The binder covers a largely helical surface of an acylphosphatase from Pseudomonadota, where exposed hydrophobic side chains lie among charged ones, bordered by loops and strands. The binder is an 88-residue helical miniprotein. Every structure here is a computer model, and every effect on binding is predicted from those models rather than measured.

Target sequence: MVTRCFKITLGKVQGVFFRDSTKRKAADFDVLGSAINLANGSVEVIAQGSESGVNELLKWLQVGPEMAVVERVDEVAISDDLEFNDFTIG

Starting binder: SEEEVKKMSKEERRKAVLETLKRSGEDFKAGVKYLREEEGGVSEKELEEYADKVAKAGVKLMVAIYGEDMKEVTEEVFSKENKEIIKQ

Folding the sequences together gives this model.
């Protein structure tokens, strides 16, 4: 079980449904966590699950849903003491 | 999860759809504002075309998550809400 955090930089008109699509995709890989809009227009995704499930979600995040233009995905530091029982949107 | 959705009544699924579409509407509103503020701006026709693409993607997504019986309510929300946002 791993917990990783990603900051997704999006094209400015392509973020509609990004968080909801991420939640749906996370469920496909049995990944819990969150997808939160940040003030600067990027999205913070916290992914908790098996190493393989989180890696699959990361692969998908490079592209995103059909409408998204994903410009960059950065991994950022996160505390290992977080525990999730769902994937939430904020 | 698919398991949680299978346990939901039609009214619960409808409420979840409306909550999701409220979030997407805020994102769409921010996008429209940004496009209008860019150099050169954006035409009403271009905004309507973008809104149509958003609505089609939204219907596909809501049906995939919550079922085919959510198609009509999703289409109704986009028909009304996106027109209101573009006029602002």
């Amino acid at each position: 079980m791993v917990t990783r955090c990603f900051k997704i930089t999006l094209g400015k008109v392509q973020g509609v449904f990004f968080r909801d699509s991420t939640k749906r995709k996370a469920a496909d890989f049995d990944v819990l966590g969150s997808a939160i809009n940040l003030a600067n227009g990027s999205v913070e995704v916290i992914a908790q699950g098996s190493e393989s499930g989180v890696n699959e979600l990361l692969k998908w995040l490079q592209v995103g849903p059909e409408m998204a233009v994903v410009e960059r995905v950065d991994e950022v530091a996160i505390s290992d003491d977080l525990e999730f029982n769902d994937f939430t949107i904020g | 999860s698919e398991e949680e959705v299978k346990k939901m009544s039609k009214e619960e699924r409808r409420k979840a759809v409306l909550e999701t579409l409220k979030r997407s509407g805020e994102d769409f509103k921010a996008g429209v504002k940004y496009l209008r503020e860019e150099e050169g701006g954006v035409s009403e026709k271009e905004l309507e075309e973008y809104a149509d693409k958003v609505a089609k993607a939204g219907v596909k997504l809501m049906v995939a998550i919550y079922g085919e019986d959510m198609k009509e309510v999703t289409e109704e929300v986009f028909s009304k809400e996106n027109k209101e946002i573009i006029k602002q």

Each candidate is made from the working design, the best so far, and compared with it. Residues belong to the binder unless labelled as the target's.

Q: In helix 2, T20 grazes target D20 and S24 rests on target F17. Is T20K+S24M worth synthesizing if my goal is tighter binding?

A: No, it is predicted to bind worse, and the starting design stays. The candidate has no reliable modelled placement. Two long side chains may crowd this spot, but their effects cannot be separated.

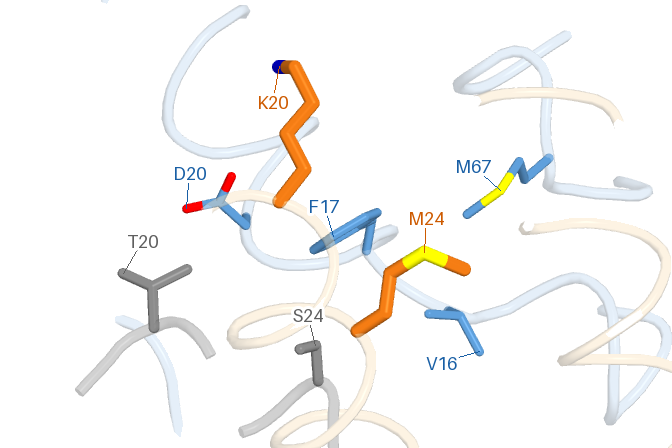
T20K and S24M near target V16, F17, D20 and M67, with old side chains gray, new ones orange and target residues blue. Only one of the repeated predictions is pictured each time, with dashes for its possible hydrogen bonds; the text counts only contacts that most of the models share.

Q: F28 in helix 2 brushes target V16, and A57 in helix 3 lies against target M67. Does F28T+A57M improve complementarity?

A: No, predicted binding is about the same, so neither mutation is kept. T28 still only brushes the valine. M57 reaches target F17 and P65 as well as M67, suggesting room for a longer hydrophobic side chain, though the pair brings no net gain.

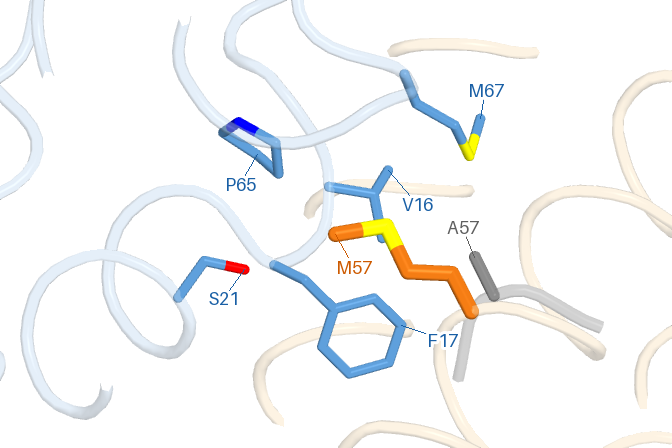
A57M with target V16, F17, S21, P65 and M67.

Q: Starting from those same contacts, what does F28L+A57L do to the strength of the complex?

A: Nothing notable is predicted, and the working design stands. L28 skims target V16, L57 meets target F17 and M67, and E39 gains a salt bridge to target K12. Both positions seem tolerant here; the contacts do not explain why the additions bring no benefit.

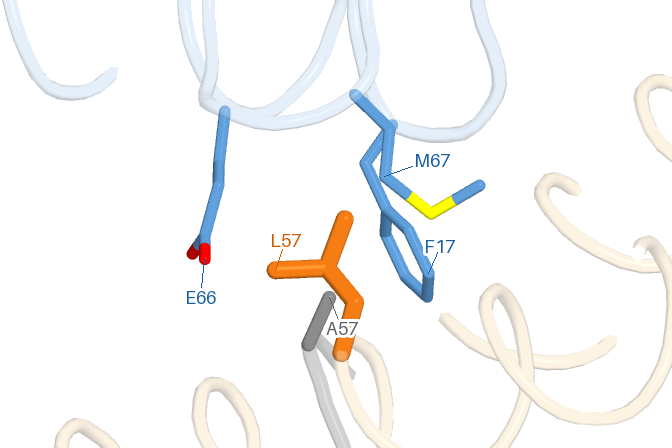
A57L with target F17, E66 and M67.

Q: S24 touches target F17, while the loop residue E38 forms a salt bridge with target K12. How does S24D+E38K compare with the working design in affinity?

A: It is predicted to outperform it, and both mutations carry forward. D24 keeps the F17 contact and pairs with target R19, despite sitting near the like-charged target D20. K38 has no lasting contact, while R23 now leans on target R19 and Y34 on target V13. The new ion pair and packing may outweigh the lost bridge.

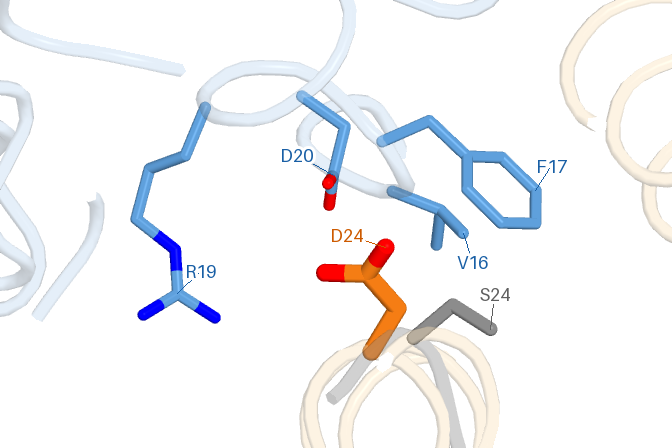
S24D with target V16, F17, R19 and D20.

Q: L35 in helix 2 presses on target V13, and G58 in helix 3 just reaches target F17. Does L35I+G58Y weaken or strengthen binding?

A: It weakens predicted binding greatly and is dropped. No trustworthy arrangement of the complex emerges. A tyrosine may not fit where glycine left space, and the branched isoleucine may suit the helix less well.

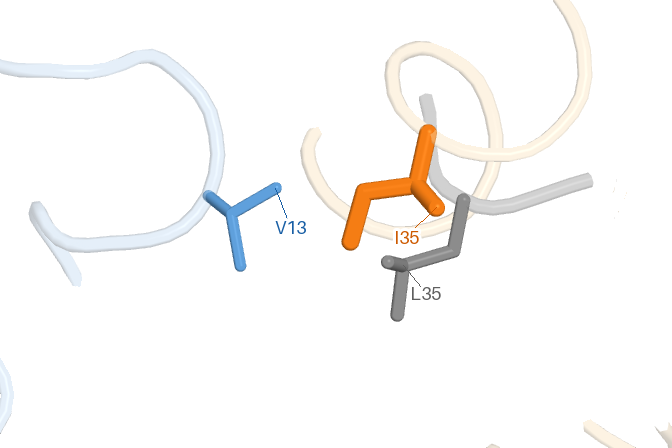
L35I beside target V13, with the candidate laid onto the earlier design's pose.

Q: G31 in helix 2 skims target K12 and V13, A64 in helix 3 skims target R24, and E81 in helix 4 has no steady partner. Is G31A+A64Y+E81M worth making?

A: Yes, likely so: predicted binding improves, and this becomes the working design. A31 settles against target V13, Y64 lies against target R24, and M81 makes no steady contact. K60 gains a salt bridge to target E66 as D24 loses its bridge to target R19. Alanine favors a helix and aromatic rings sit well on arginine, so either could contribute.

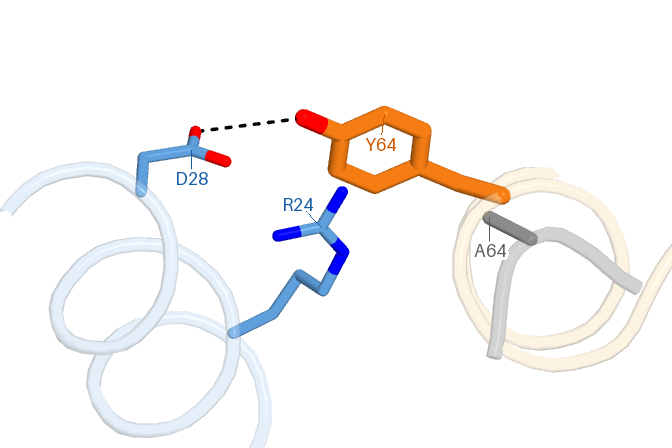
A64Y with target R24 and D28.

Q: T20 barely reaches target D20, and K71 in helix 4 has no regular target contact. Does T20V+K71E improve the fit?

A: Yes, modelled binding improves, and both are kept. V20 fits against target D20, E71 remains unengaged, and R23 no longer brings its charge close to target R19. Replacing threonine's hydroxyl with a methyl may tighten packing, although an indirect effect of E71 is possible.

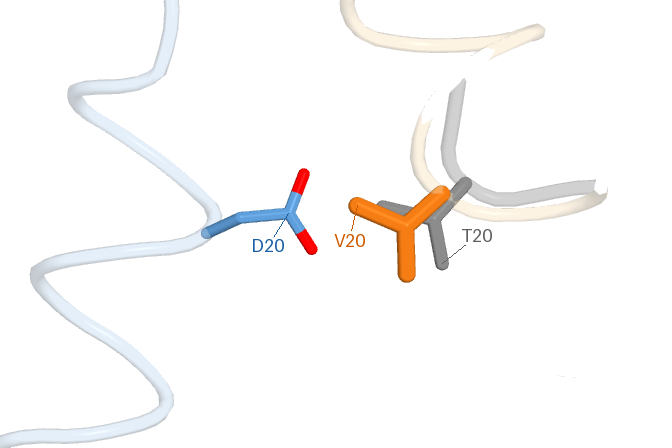
T20V beside target D20.

Q: In helix 2, L21 grazes target F17 and Y34 covers target K12 and V13, while Y64 rests on target R24. What does L21G+Y34R+Y64E do to the complex?

A: It weakens it sharply in the prediction and is discarded. G21 loses touch, R34 only brushes target K12, Q14 and G41, and L35 leaves target V13. E64 forms a salt bridge with target R24, but this apparently cannot offset the lost packing and a flexible glycine in the helix.

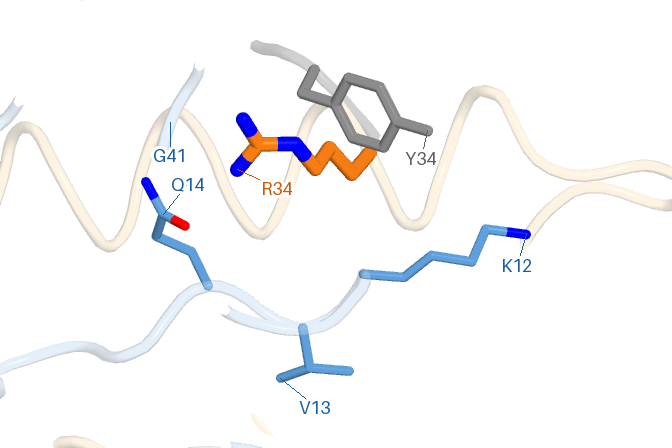
Y34R with target K12, V13, Q14 and G41.

Q: Y34 and Y64 hold those same contacts, and V77 in helix 4 has no steady one. How does Y34R+Y64G+V77I compare with the working design?

A: It falls far short in predicted affinity and is set aside. R34 touches target K12 and hydrogen-bonds to its backbone, but no longer covers target V13. G64 scarcely meets target R24, and I77 stays unengaged. V20, D27 and A31 also lose packing. Both candidates that remove these two tyrosines fare badly, suggesting that at least one ring matters.

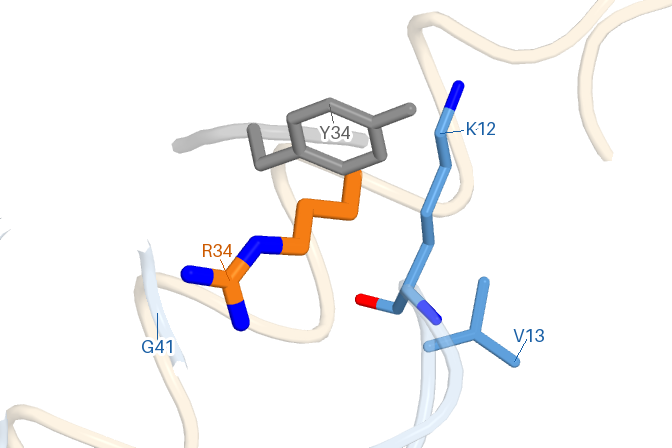
Y34R with target K12, V13 and G41.

Q: D27 in helix 2 touches target V16, pairs with target R19 and hydrogen-bonds to target N37. In helix 3, K53 grazes target M67 and I65 rests on target R24. Does D27W+K53L+I65W weaken or strengthen binding?

A: It is predicted to weaken binding severely, so nothing is kept. The models give no dependable pose. Tryptophan cannot reproduce the aspartate's charged interactions, a plausible cause, though the added bulk at 65 could also interfere.

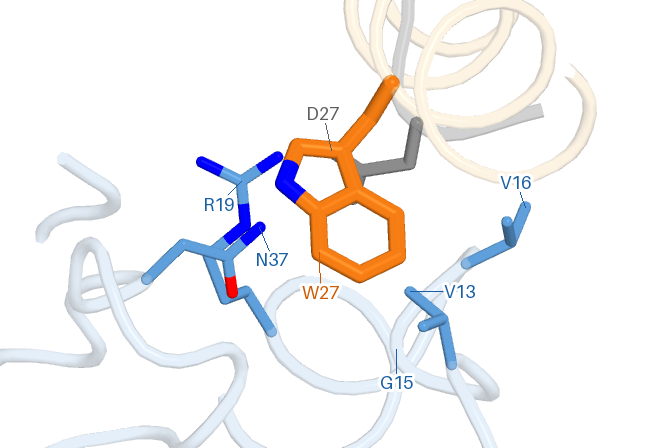
D27W with target V13, G15, V16, R19 and N37.

Q: K38 has no consistent partner, and I65 contacts target R24. Is K38Q+I65S worth synthesizing?

A: No, it is expected to bind far worse, and the working design remains. Q38 finds no partner either, and S65 barely reaches the arginine. D27, A31 and A57 lose packing on target V16, V13 and F17, respectively. That wider loosening may matter, but the local changes do not explain it.

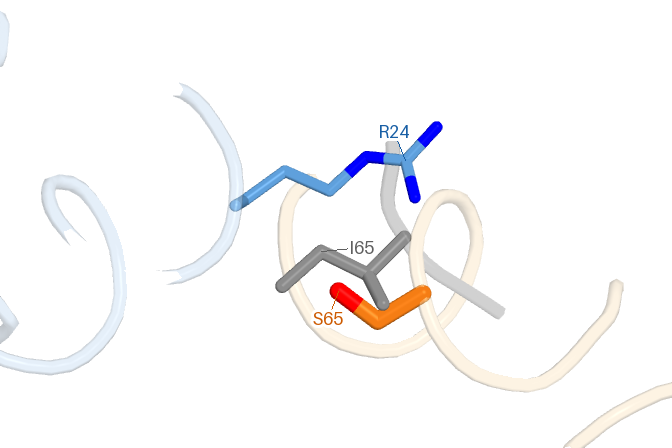
I65S beside target R24.

Q: A30 in helix 2 has no steady contact, while Y50 in helix 3 touches target V13 and hydrogen-bonds to its backbone. Does A30N+Y50D improve complementarity?

A: No, predicted binding worsens greatly, and the pair is dropped. N30 is unengaged, and D50 keeps touching the valine without the hydrogen bond. Packing is redistributed across target V13, V16 and F17. Asparagine is a poorer helix former than alanine, which may contribute.

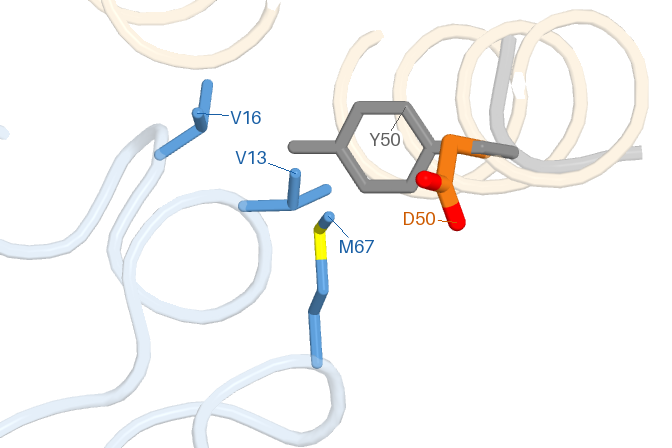
Y50D with target V13, V16 and M67.

Q: Y50 still engages target V13, I65 meets target R24, and F78 in helix 4 lies on target F17. What does Y50D+I65S+F78L do to the strength of the complex?

A: It strengthens it in the prediction, and all three carry forward. D50 touches target V13, S65 skims target R24, and L78 retains target F17. V20 and L21 now pack on that phenylalanine and D24 hydrogen-bonds to its backbone, while A57 leaves it and Y34 leaves target V13. The smaller leucine may let helix 2 settle closer, though F78L is not tested alone. Y50D and I65S each appeared in a much poorer candidate, so their context evidently matters.

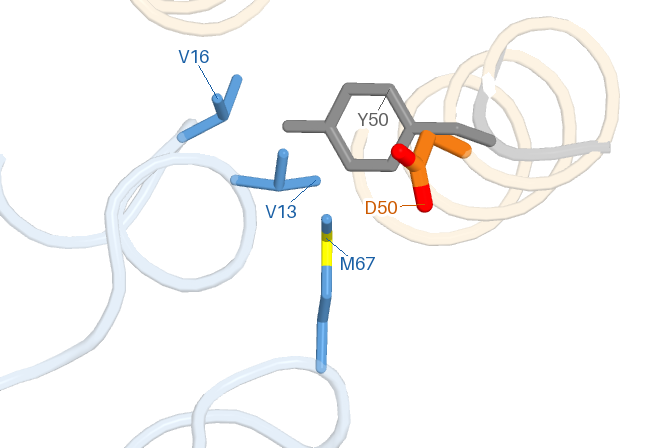
Y50D with target V13, V16 and M67.

Q: A31 now sits against target K12 and V13, and S65 just reaches target R24. How does A31F+S65Y compare with the working design?

A: Its predicted affinity falls well below, and it is not kept. F31 touches the same residues and Y65 packs on the arginine, but the binder shifts, pulling F28 off target V16 and Y34 off target K12. The rings probably need more room than the original pose allows.

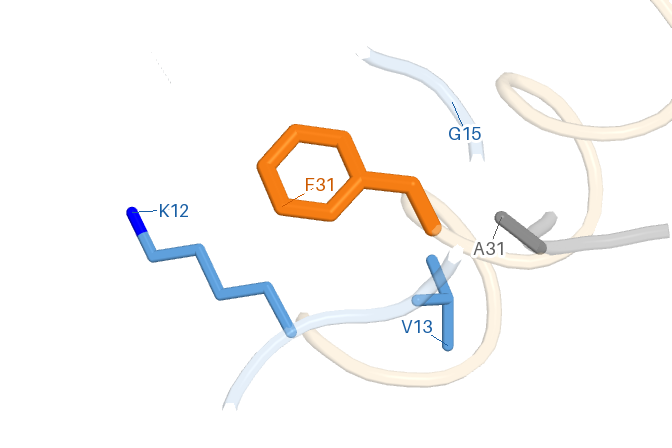
A31F with target K12, V13 and G15.

Q: R23 in helix 2 forms a salt bridge with target D20 and lies against target I89 and the like-charged R19. L78 touches target F17. Does R23V+L78K weaken or strengthen binding?

A: Predicted binding weakens greatly, and the working design holds. No convincing placement is found. Valine lacks arginine's reach and charge, and lysine puts a charge at a hydrophobic contact; either could be costly.

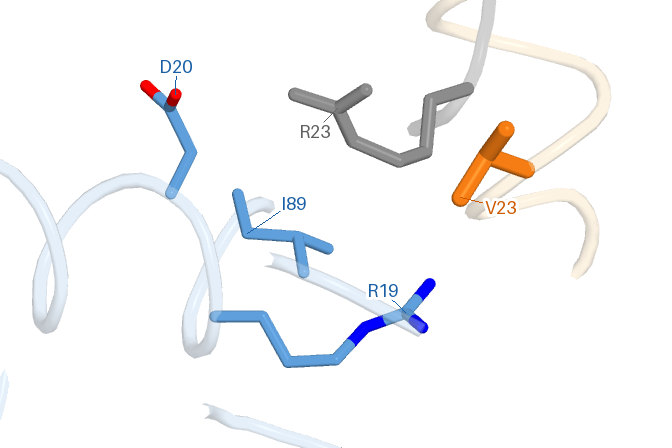
R23V with target R19, D20 and I89.

Q: V20 packs against target F17 and D20, while L35 and K53 lightly touch target V13 and M67, respectively. Is V20A+L35M+K53E worth making?

A: No, it is expected to bind much worse and is discarded. Its position on the target is uncertain. Alanine may leave a gap beside target F17, but the other mutations could share responsibility.

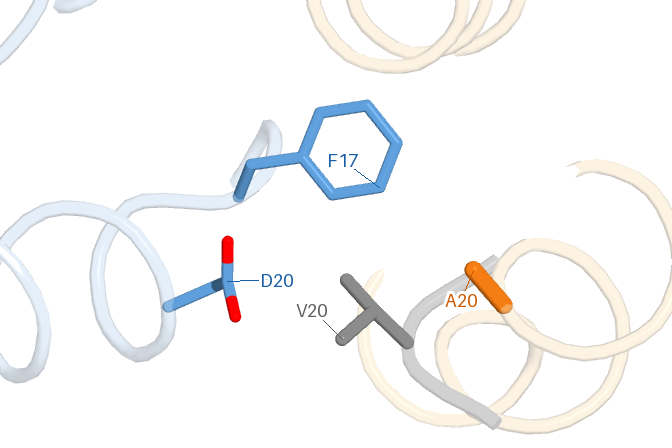
V20A with target F17 and D20.

Q: V20 and R23 both meet target D20, the first also touching target F17 and the second target R19 and I89. Does V20Y+R23W improve the fit?

A: No, modelled binding is far worse, and neither is kept. The models settle on no reliable complex. Two large rings on neighboring helical turns probably crowd the surface, and tryptophan cannot form the salt bridge.

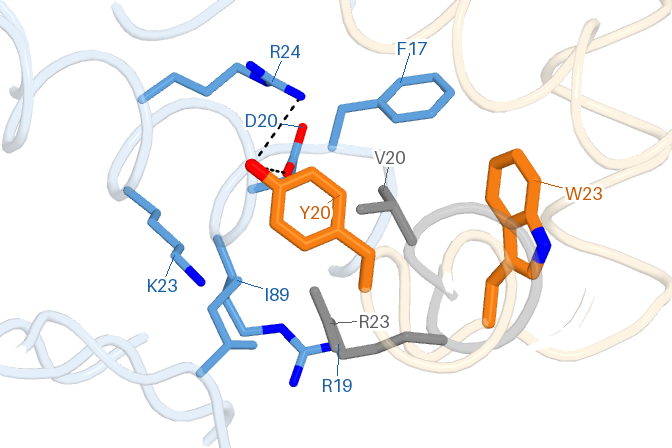
V20Y and R23W with target F17, R19, D20, K23, R24 and I89.

Q: D27 engages target V16, R19 and N37, F28 rests on target V16, and L61 in helix 3 spans target F17, D20, S21 and R24. What does D27E+F28L+L61S do to the complex?

A: It is predicted to weaken it greatly and is dropped, with no credible pose to inspect. F28L was tolerated in an earlier candidate, so suspicion falls more on serine abandoning leucine's broad packing or glutamate overreaching aspartate's partners.

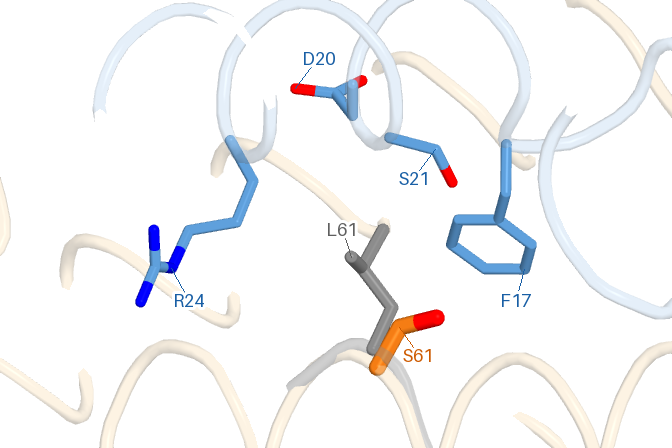
L61S with target F17, D20, S21 and R24, the candidate laid onto the earlier design's pose.

The best design overall is the one reached with Y50D+I65S+F78L, which also carries S24D+E38K, G31A+A64Y+E81M and T20V+K71E. It is predicted to bind far better than the start, and its interface is modelled with confidence.

Final binder: SEEEVKKMSKEERRKAVLEVLKRDGEDFKAAVKYLREKEGGVSEKELEEDADKVAKAGVKLMVYSYGEDMEEVTEEVLSKMNKEIIKQ

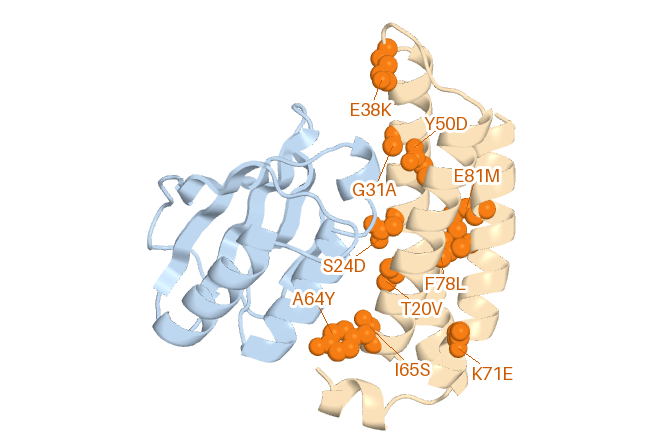
The final complex, target pale blue and binder pale orange, with side chains that differ from the start as orange spheres.

For this target, the predictions favor enclosing its F17 with moderately sized hydrophobic side chains, here V20, L21, V54, L61 and L78, while D24 bonds to its backbone. They favor a small residue at 31 against target K12 and V13, and tyrosines at 34 and 64 along target K12 and R24. Around this packing, D27 pairs with target R19 and hydrogen-bonds to target N37, R23 pairs with target D20, K60 with target E66, and E2 with target R24, while Y64 hydrogen-bonds to target D28. Positions 28 and 57 appear more forgiving.

Since mutations always come in groups, these preferences are inferences. The predictions argue against large rings at 20, 31 or 58, against replacing R23 or D27, and against stripping hydrophobic cover from target F17. They favor contacts that leave the rest of the binder well seated, because a new salt bridge or a larger side chain can accompany much weaker predicted binding when nearby packing is lost.